# Substitutions in a nanobody modelled against a deazaflavin-dependent oxidoreductase

The target is a nitroreductase family deazaflavin-dependent oxidoreductase from a Chloroflexota bacterium. The site spans several strands, adjoining loops and a short stretch of helix, and mixes acidic side chains with nonpolar ones.

Target sequence: MDEIGLSLAGDGRVALLTTSGSRTGQPRTTAVGFVEEPDGSILVAATDPEAAWARNLDADPACEVEIGGRRFEATADRLGSVDHARAVHELILRYGTPSEGLGRGPSFRLEPIGEND

Starting nanobody (VHH) sequence: QVQLQESGGGLVQPGGSLRLSCAASGSTISDYFMGWYRQVPGKERELVATISKSGRTKFADSARGRFTISRGNAKNTVYLQMNNLKPEDTAVYYCWSHSFSRGLPSTWGQGTQVTVSS

Here is the predicted structure of the unmutated complex.
Amino acid sequence: MDEIGLSLAGDGRVALLTTSGSRTGQPRTTAVGFVEEPDGSILVAATDPEAAWARNLDADPACEVEIGGRRFEATADRLGSVDHARAVHELILRYGTPSEGLGRGPSFRLEPIGEND
Amino acid sequence: QVQLQESGGGLVQPGGSLRLSCAASGSTISDYFMGWYRQVPGKERELVATISKSGRTKFADSARGRFTISRGNAKNTVYLQMNNLKPEDTAVYYCWSHSFSRGLPSTWGQGTQVTVSS
Repeated sequence: MDEIGLSLAGDGRVALLTTSGSRTGQPRTTAVGFVEEPDGSILVAATDPEAAWARNLDADPACEVEIGGRRFEATADRLGSVDHARAVHELILRYGTPSEGLGRGPSFRLEPIGEND
Repeated sequence: QVQLQESGGGLVQPGGSLRLSCAASGSTISDYFMGWYRQVPGKERELVATISKSGRTKFADSARGRFTISRGNAKNTVYLQMNNLKPEDTAVYYCWSHSFSRGLPSTWGQGTQVTVSS
């Protein structure tokens, strides 16, 4: 993960997403853009259909999210087409520059679990 | 390490009910988050319900109001009660567990088939 991603994550502008490697089982951390839902879940989307973190979430939905210093455990649900389109739209609005691939990769809702359990 | 075995699947008519069980062995589930996911062939696995160590539950929108998840820690088992079943509930149902103290990866059962058809 590059230093720009770490800086943006520290500022709360992107999320640090830790997933279980689909081949290795080892934790892998990447910076992803996000939109927060009113219930505290977040929406994320891959620009690449083959993004490693997206494959990891398909294989094991448990993940860790860090935003601005707040950390929580979550489970990922792959979004269906309607929610995917909305998530992509909101991500584009939040981050400004359209990504040519953003709508082509999968998207997920990351729902917090176990923060206070 | 925990091992999970699902049971209780089968063929049921629309409007019917099934109760799925997930028996755990190798560790007690009292310190695990537990849940149920389902998968239709050719589609990704999707959440149905989870239950925390303290008993807090969460449900996918498609399951809310029709499904109940509970844990029997004395029997080391998690249950999914499915009522008012619909053809779109047809899937392989997988038990899921995660220990936040042990971290990733989670543990999965082998699945049990639920078929809702007239």

All structures and effects on binding are computed predictions, not measurements. Numbering is sequential along each chain and follows no antibody scheme. Target residues are identified as such; all others belong to the binder.

## F100→M + L104→N

This CDR3 pair is predicted to be strongly deleterious. In the starting design, F100 rests against target E73 and I113, and L104 against target T19, S20 and A62. The variant cannot be placed reliably, perhaps because it gives up both an aromatic ring and an aliphatic contact.

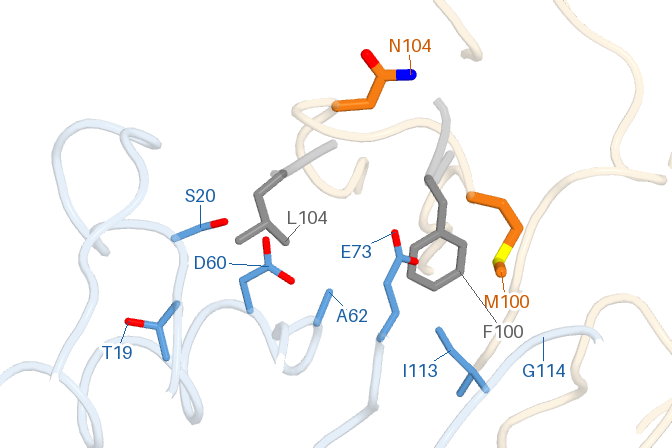
F100→M + L104→N near target T19, S20, A62, E73 and I113, with old side chains gray, new ones orange and target residues blue. Here and below, any dashes link polar atoms that lie close in one sampled model; the discussion ignores those that don't recur across predictions.

## P105→V + S106→D

These substitutions are predicted to be severely damaging. P105 only grazes the target, whereas S106 hydrogen-bonds to target D60 through both backbone and side chain. Aspartate would put a negative charge beside that carboxylate, and losing proline may loosen the loop.

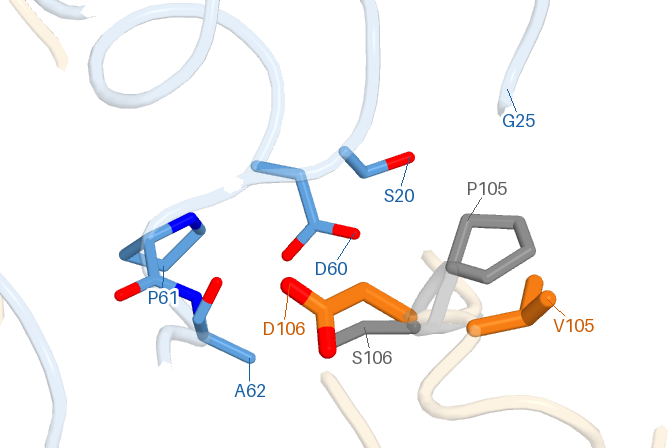
P105→V + S106→D overlaid on the earlier pose, near target S20, G25 and D60.

## S52→L + S106→P

Replacing both serines is predicted to be highly deleterious. S52 in CDR2 hydrogen-bonds to target D117, as S106 does to target D60. Neither replacement has a hydroxyl, and proline also lacks a backbone amide hydrogen, which may explain why no clear binding mode emerges.

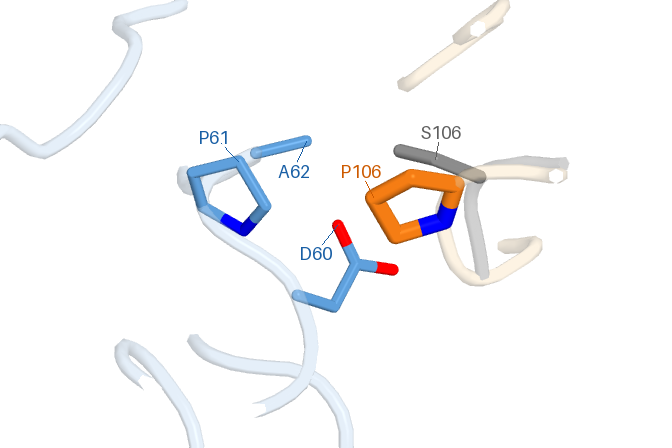
S106→P overlaid on the earlier pose, beside target D60, P61 and A62.

## K58→M + F100→N

This variant is predicted to be damaging, though less so than the preceding ones. K58 in CDR2 only brushes target E111, while F100 lies against target E73 and I113. The new contacts are uncertain, but exchanging the ring for a small amide plausibly removes useful packing.

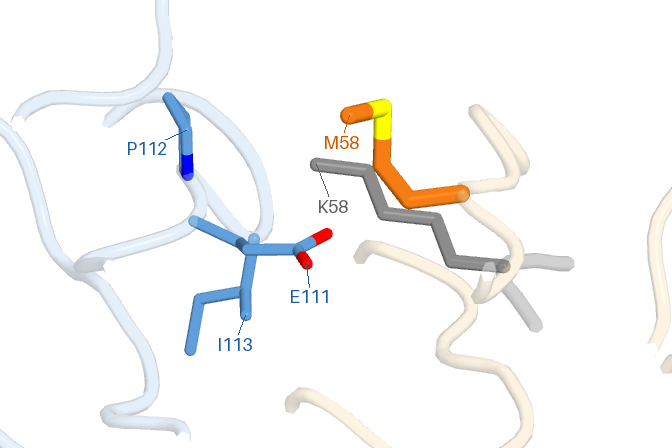
K58→M beside target E111, P112 and I113.

## H98→I + F100→M + L104→M

A strongly deleterious effect is predicted for this CDR3 combination. H98 meets target A62, with F100 and L104 covering nearby surface. All three replacements are hydrophobic, yet the variant has no dependable placement, suggesting that shape matters here as well as nonpolar character.

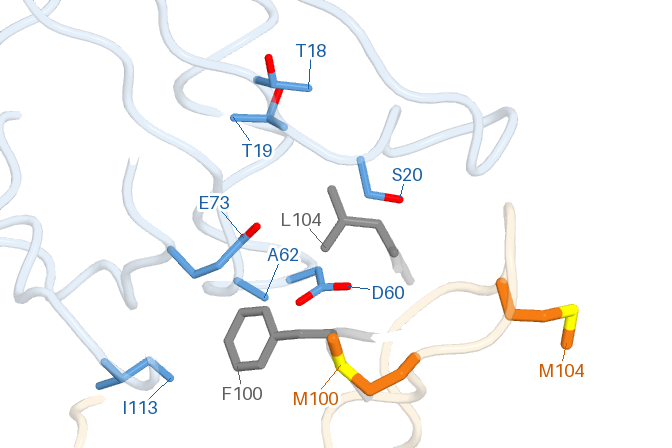
F100→M + L104→M overlaid on the earlier pose, near target T19, S20, A62, E73 and I113.

## T28→D + K58→Y

In the starting design, this pair is predicted to be severely damaging. T28 in CDR1 has no persistent target contact, and K58 scarcely reaches target E111. These sparse contacts do not explain why the modelled complex becomes unreliable.

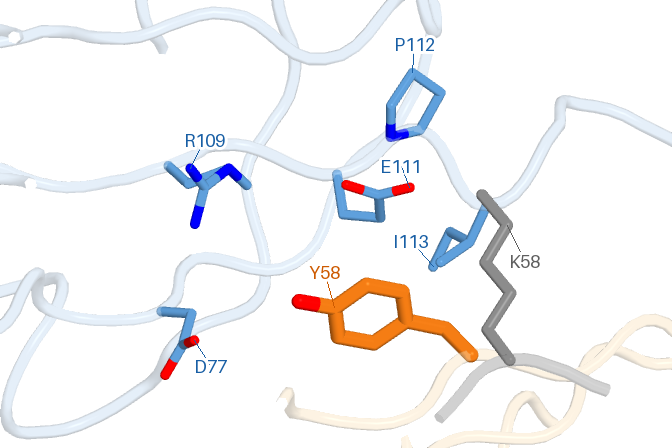
K58→Y near target D77, R109, E111 and I113.

## F100→R + L104→H + S106→H

Together these are predicted to be highly deleterious. Two nonpolar packing residues become charged or polar, and a bulky ring replaces the serine bonded to target D60. Arginine might seem suited to target E73, but no well-defined interface forms to support that pairing.

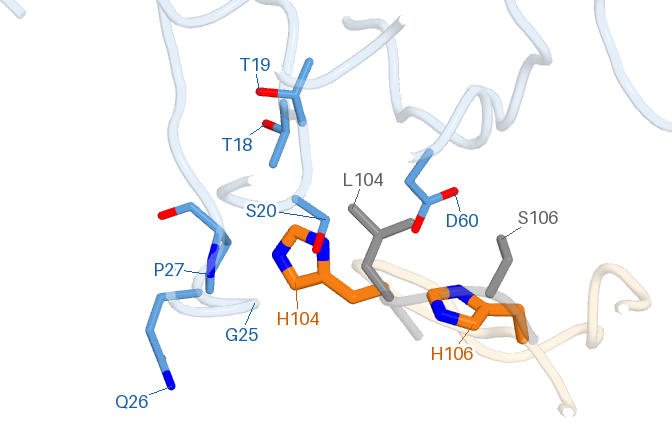
L104→H + S106→H near target T19, S20, G25 and D60.

## S52→Y + L104→N

This combination is also predicted to be strongly damaging. Tyrosine may be too large to reproduce the hydrogen bond from S52 to target D117, and asparagine offers less nonpolar surface than leucine near target A62. The variant's placement is too uncertain to distinguish these explanations.

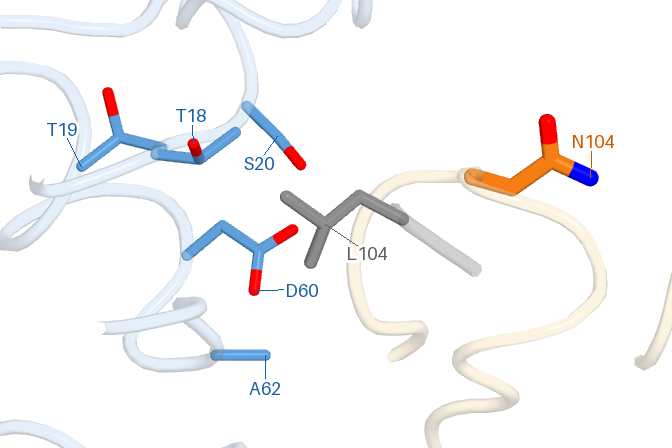
L104→N near target T19, S20, D60 and A62.

## F33→V + R56→M + L104→I

This variant is predicted to be strongly advantageous and becomes the best design so far, with all three substitutions carried forward. In CDR1, F33 contacts target I113, G114 and D117, whereas V33 keeps only the hydrophobic contact with target I113. M56 in CDR2, like the arginine, just grazes target D117, and I104 has none of leucine's steady contacts.

Elsewhere, R45 gains a hydrogen bond to the backbone of target D58, and W96 gains packing against target A62. E44 stops pressing on the like-charged target D58, and S52 loses its packing against target D117. The benefit may come from a reseating of the binder, but cannot be assigned to any one substitution.

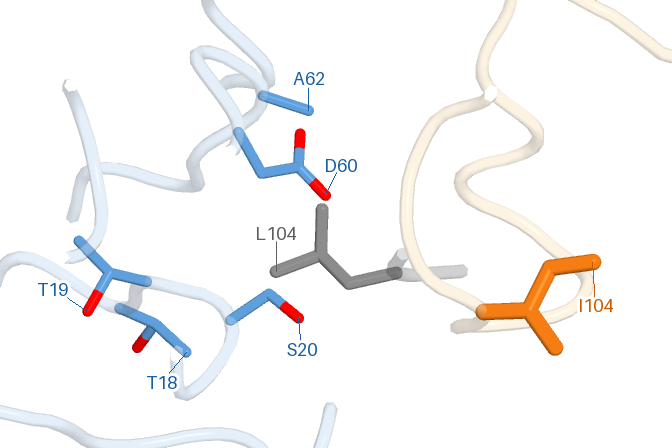
L104→I near target T19, S20, D60 and A62.

## V33→S + F100→H

Relative to the best design so far, this pair is predicted to be severely deleterious. V33 and F100 both touch target I113, and F100 now also covers target A62 and E64 along with E73. More polar side chains probably suit that isoleucine poorly, even though histidine retains a ring.

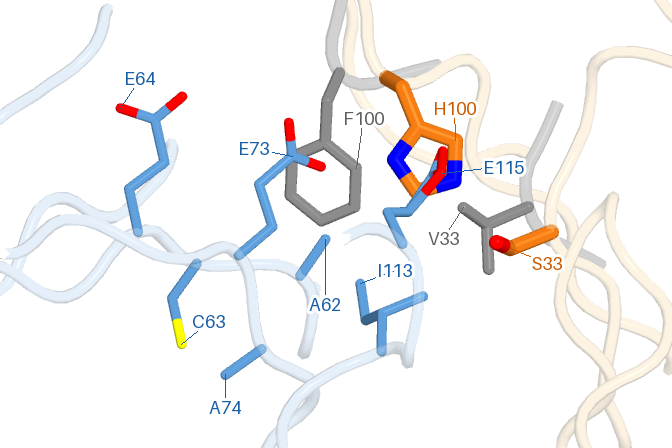
V33→S + F100→H near target A62, E64, E73 and I113.

## T50→F + K58→T

These CDR2 substitutions are predicted to be beneficial, and both are kept. T50 makes only glancing contact with target T75 and I113, whereas F50 packs against both and against target E111. T58 gives up the hydrogen bond that K58 by now makes to the backbone of target P112, and only skims target E111. S52 also gains packing against target E115. The phenyl ring plausibly fills space that threonine leaves open, although its effect is not isolated.

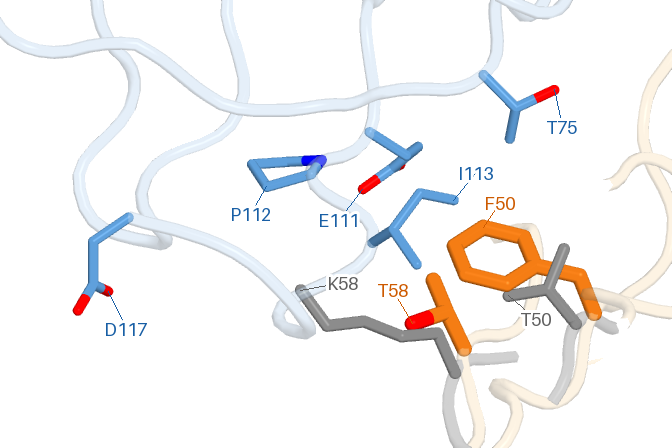
T50→F + K58→T near target T75, E111, P112 and I113.

## F50→L + S52→G + S106→K

The prediction for this set is strongly damaging. Leucine offers less surface than F50 to target T75, E111 and I113, and glycine removes the hydroxyl bonded to target E115. Lysine complements target D60 in charge but may be too long to reproduce serine's close hydrogen bonds.

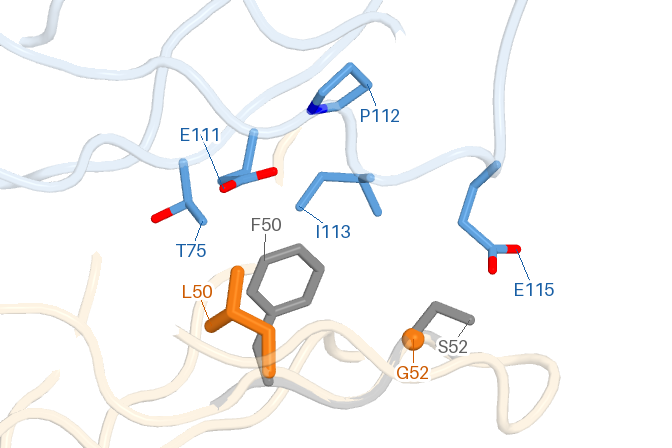
F50→L + S52→G overlaid on the earlier pose, near target T75, E111, I113 and E115.

## T58→Y + S106→K

This pair is predicted to be highly deleterious. T58 has only a marginal contact with target E111 to lose, while S106 is bonded twice to target D60. Losing the serine is therefore the likelier reason that the variant lacks a clear binding mode.

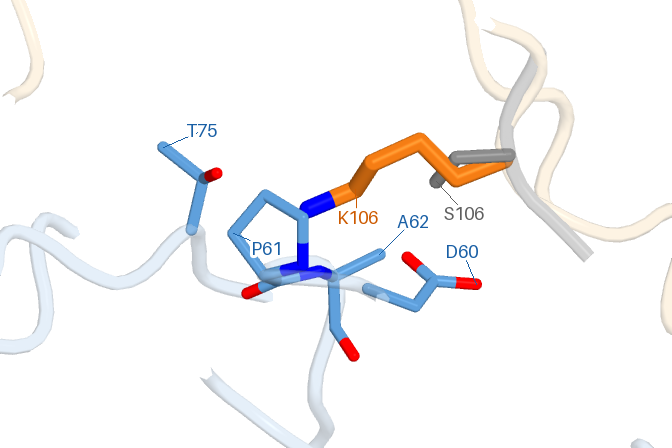
S106→K overlaid on the earlier pose, near target D60, P61 and A62.

## F50→R + S52→G + S106→D

A severely damaging effect is predicted here. Arginine could in principle pair with target E111, but it brings charge to where F50 covers target T75 and I113. The serine hydroxyls bonded to target E115 and D60 also disappear, and D106 may repel the latter.

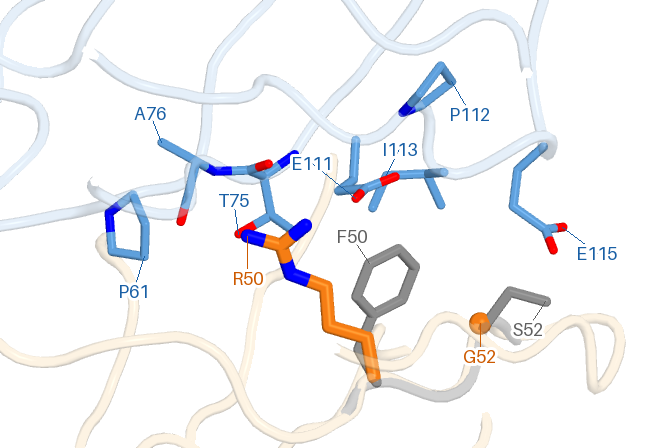
F50→R + S52→G overlaid on the earlier pose, near target T75, E111, I113 and E115.

## T58→N + W96→M + F100→G

This variant is predicted to be strongly deleterious. W96 lies against target P61, A62 and T75, and F100 against target A62, E64, E73 and I113. Removing both rings probably strips away much of the central packing, whereas T58 has little contact to lose.

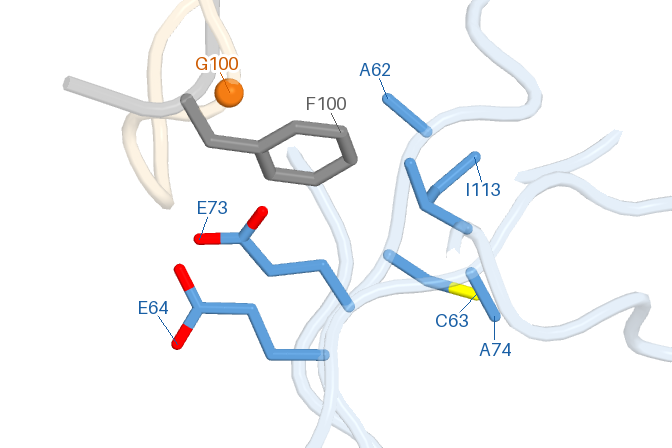
F100→G overlaid on the earlier pose, near target A62, E64, E73 and I113.

## T28→D + T58→Y

This pair is predicted to be advantageous, and both substitutions join the best design so far. Y58 packs against target E111, which threonine hardly reaches, while position 28 still has no persistent contact. Tyrosine is thus the more visible candidate for the gain, though D28 may contribute.

The same two residues are predicted to be severely damaging in the starting design, so their value depends on the intervening changes. One possibility is that F50, which also contacts target E111, helps to seat the tyrosine.

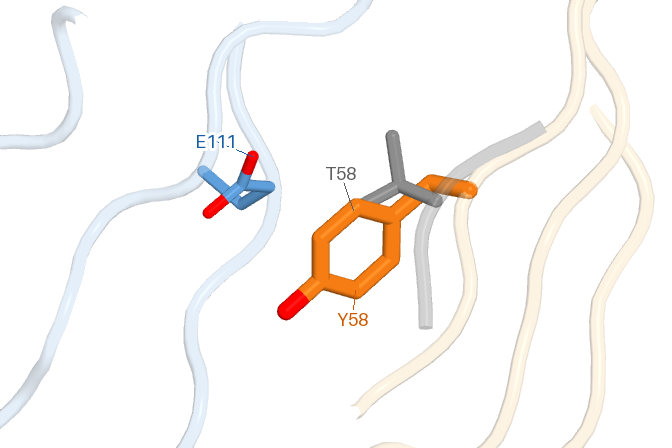
T58→Y beside target E111.

## F100→L + P105→S

These substitutions are predicted to be highly damaging. Leucine remains hydrophobic but may not span target A62, E64, E73 and I113 as the flat ring does. P105 only brushes target S20, G25 and D60, so any cost of serine there may lie in loop flexibility.

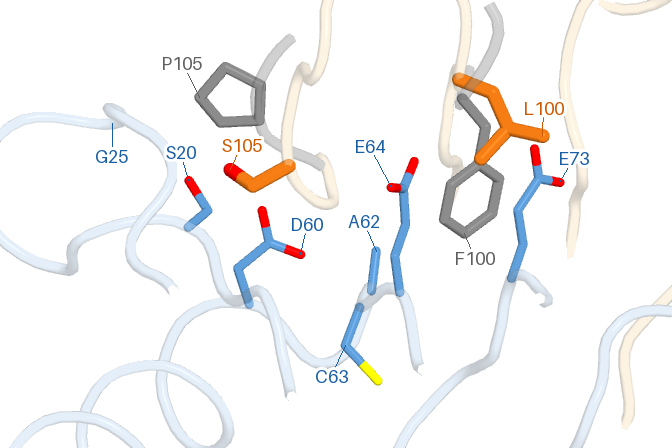
F100→L + P105→S overlaid on the earlier pose, near target S20, D60, A62, E64 and E73.

## The resulting design and what the predictions favor

The overall best design carries T28→D + F33→V + T50→F + R56→M + K58→Y + L104→I, a combination predicted to be strongly beneficial relative to the start.

Final sequence: QVQLQESGGGLVQPGGSLRLSCAASGSDISDYVMGWYRQVPGKERELVAFISKSGMTYFADSARGRFTISRGNAKNTVYLQMNNLKPEDTAVYYCWSHSFSRGIPSTWGQGTQVTVSS

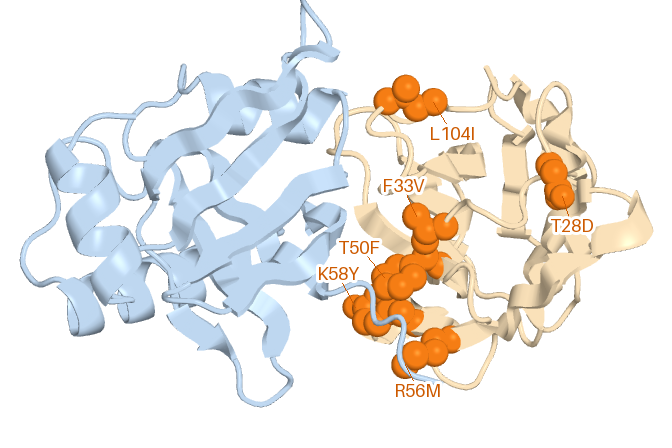
The whole final complex, with the target pale blue, the binder pale orange and side chains that differ from the start as orange spheres.

The predictions favor aromatic side chains over the uncharged patch formed by target P61, A62, T75 and I113. F50, W96 and F100 cover it, helped by H98, a compact nonpolar V33, and framework residues Y37, L47 and W108. Y37 also hydrogen-bonds to target T75 and the backbone of target A76, and W108 to the backbone of target A59.

Among the surrounding charged residues, the favored design keeps a small hydrogen-bonding serine at 106 for target D60. Y58 rests on target E111, though it is favored only in the later background. K53 lies against target E115, and framework E44 forms a salt bridge with target R78 while remaining near the like-charged target D58. A steady contact from position 104 appears dispensable.

The predictions disfavor every variant that replaces F50, W96, F100 or S106, although each such change comes with others, and the evidence is broadest for F100 and S106. They argue against trading these rings for aliphatic or polar side chains, against placing bulk, proline or either charge at 106, and against sacrificing an existing contact to add positive charge merely because the site is acidic.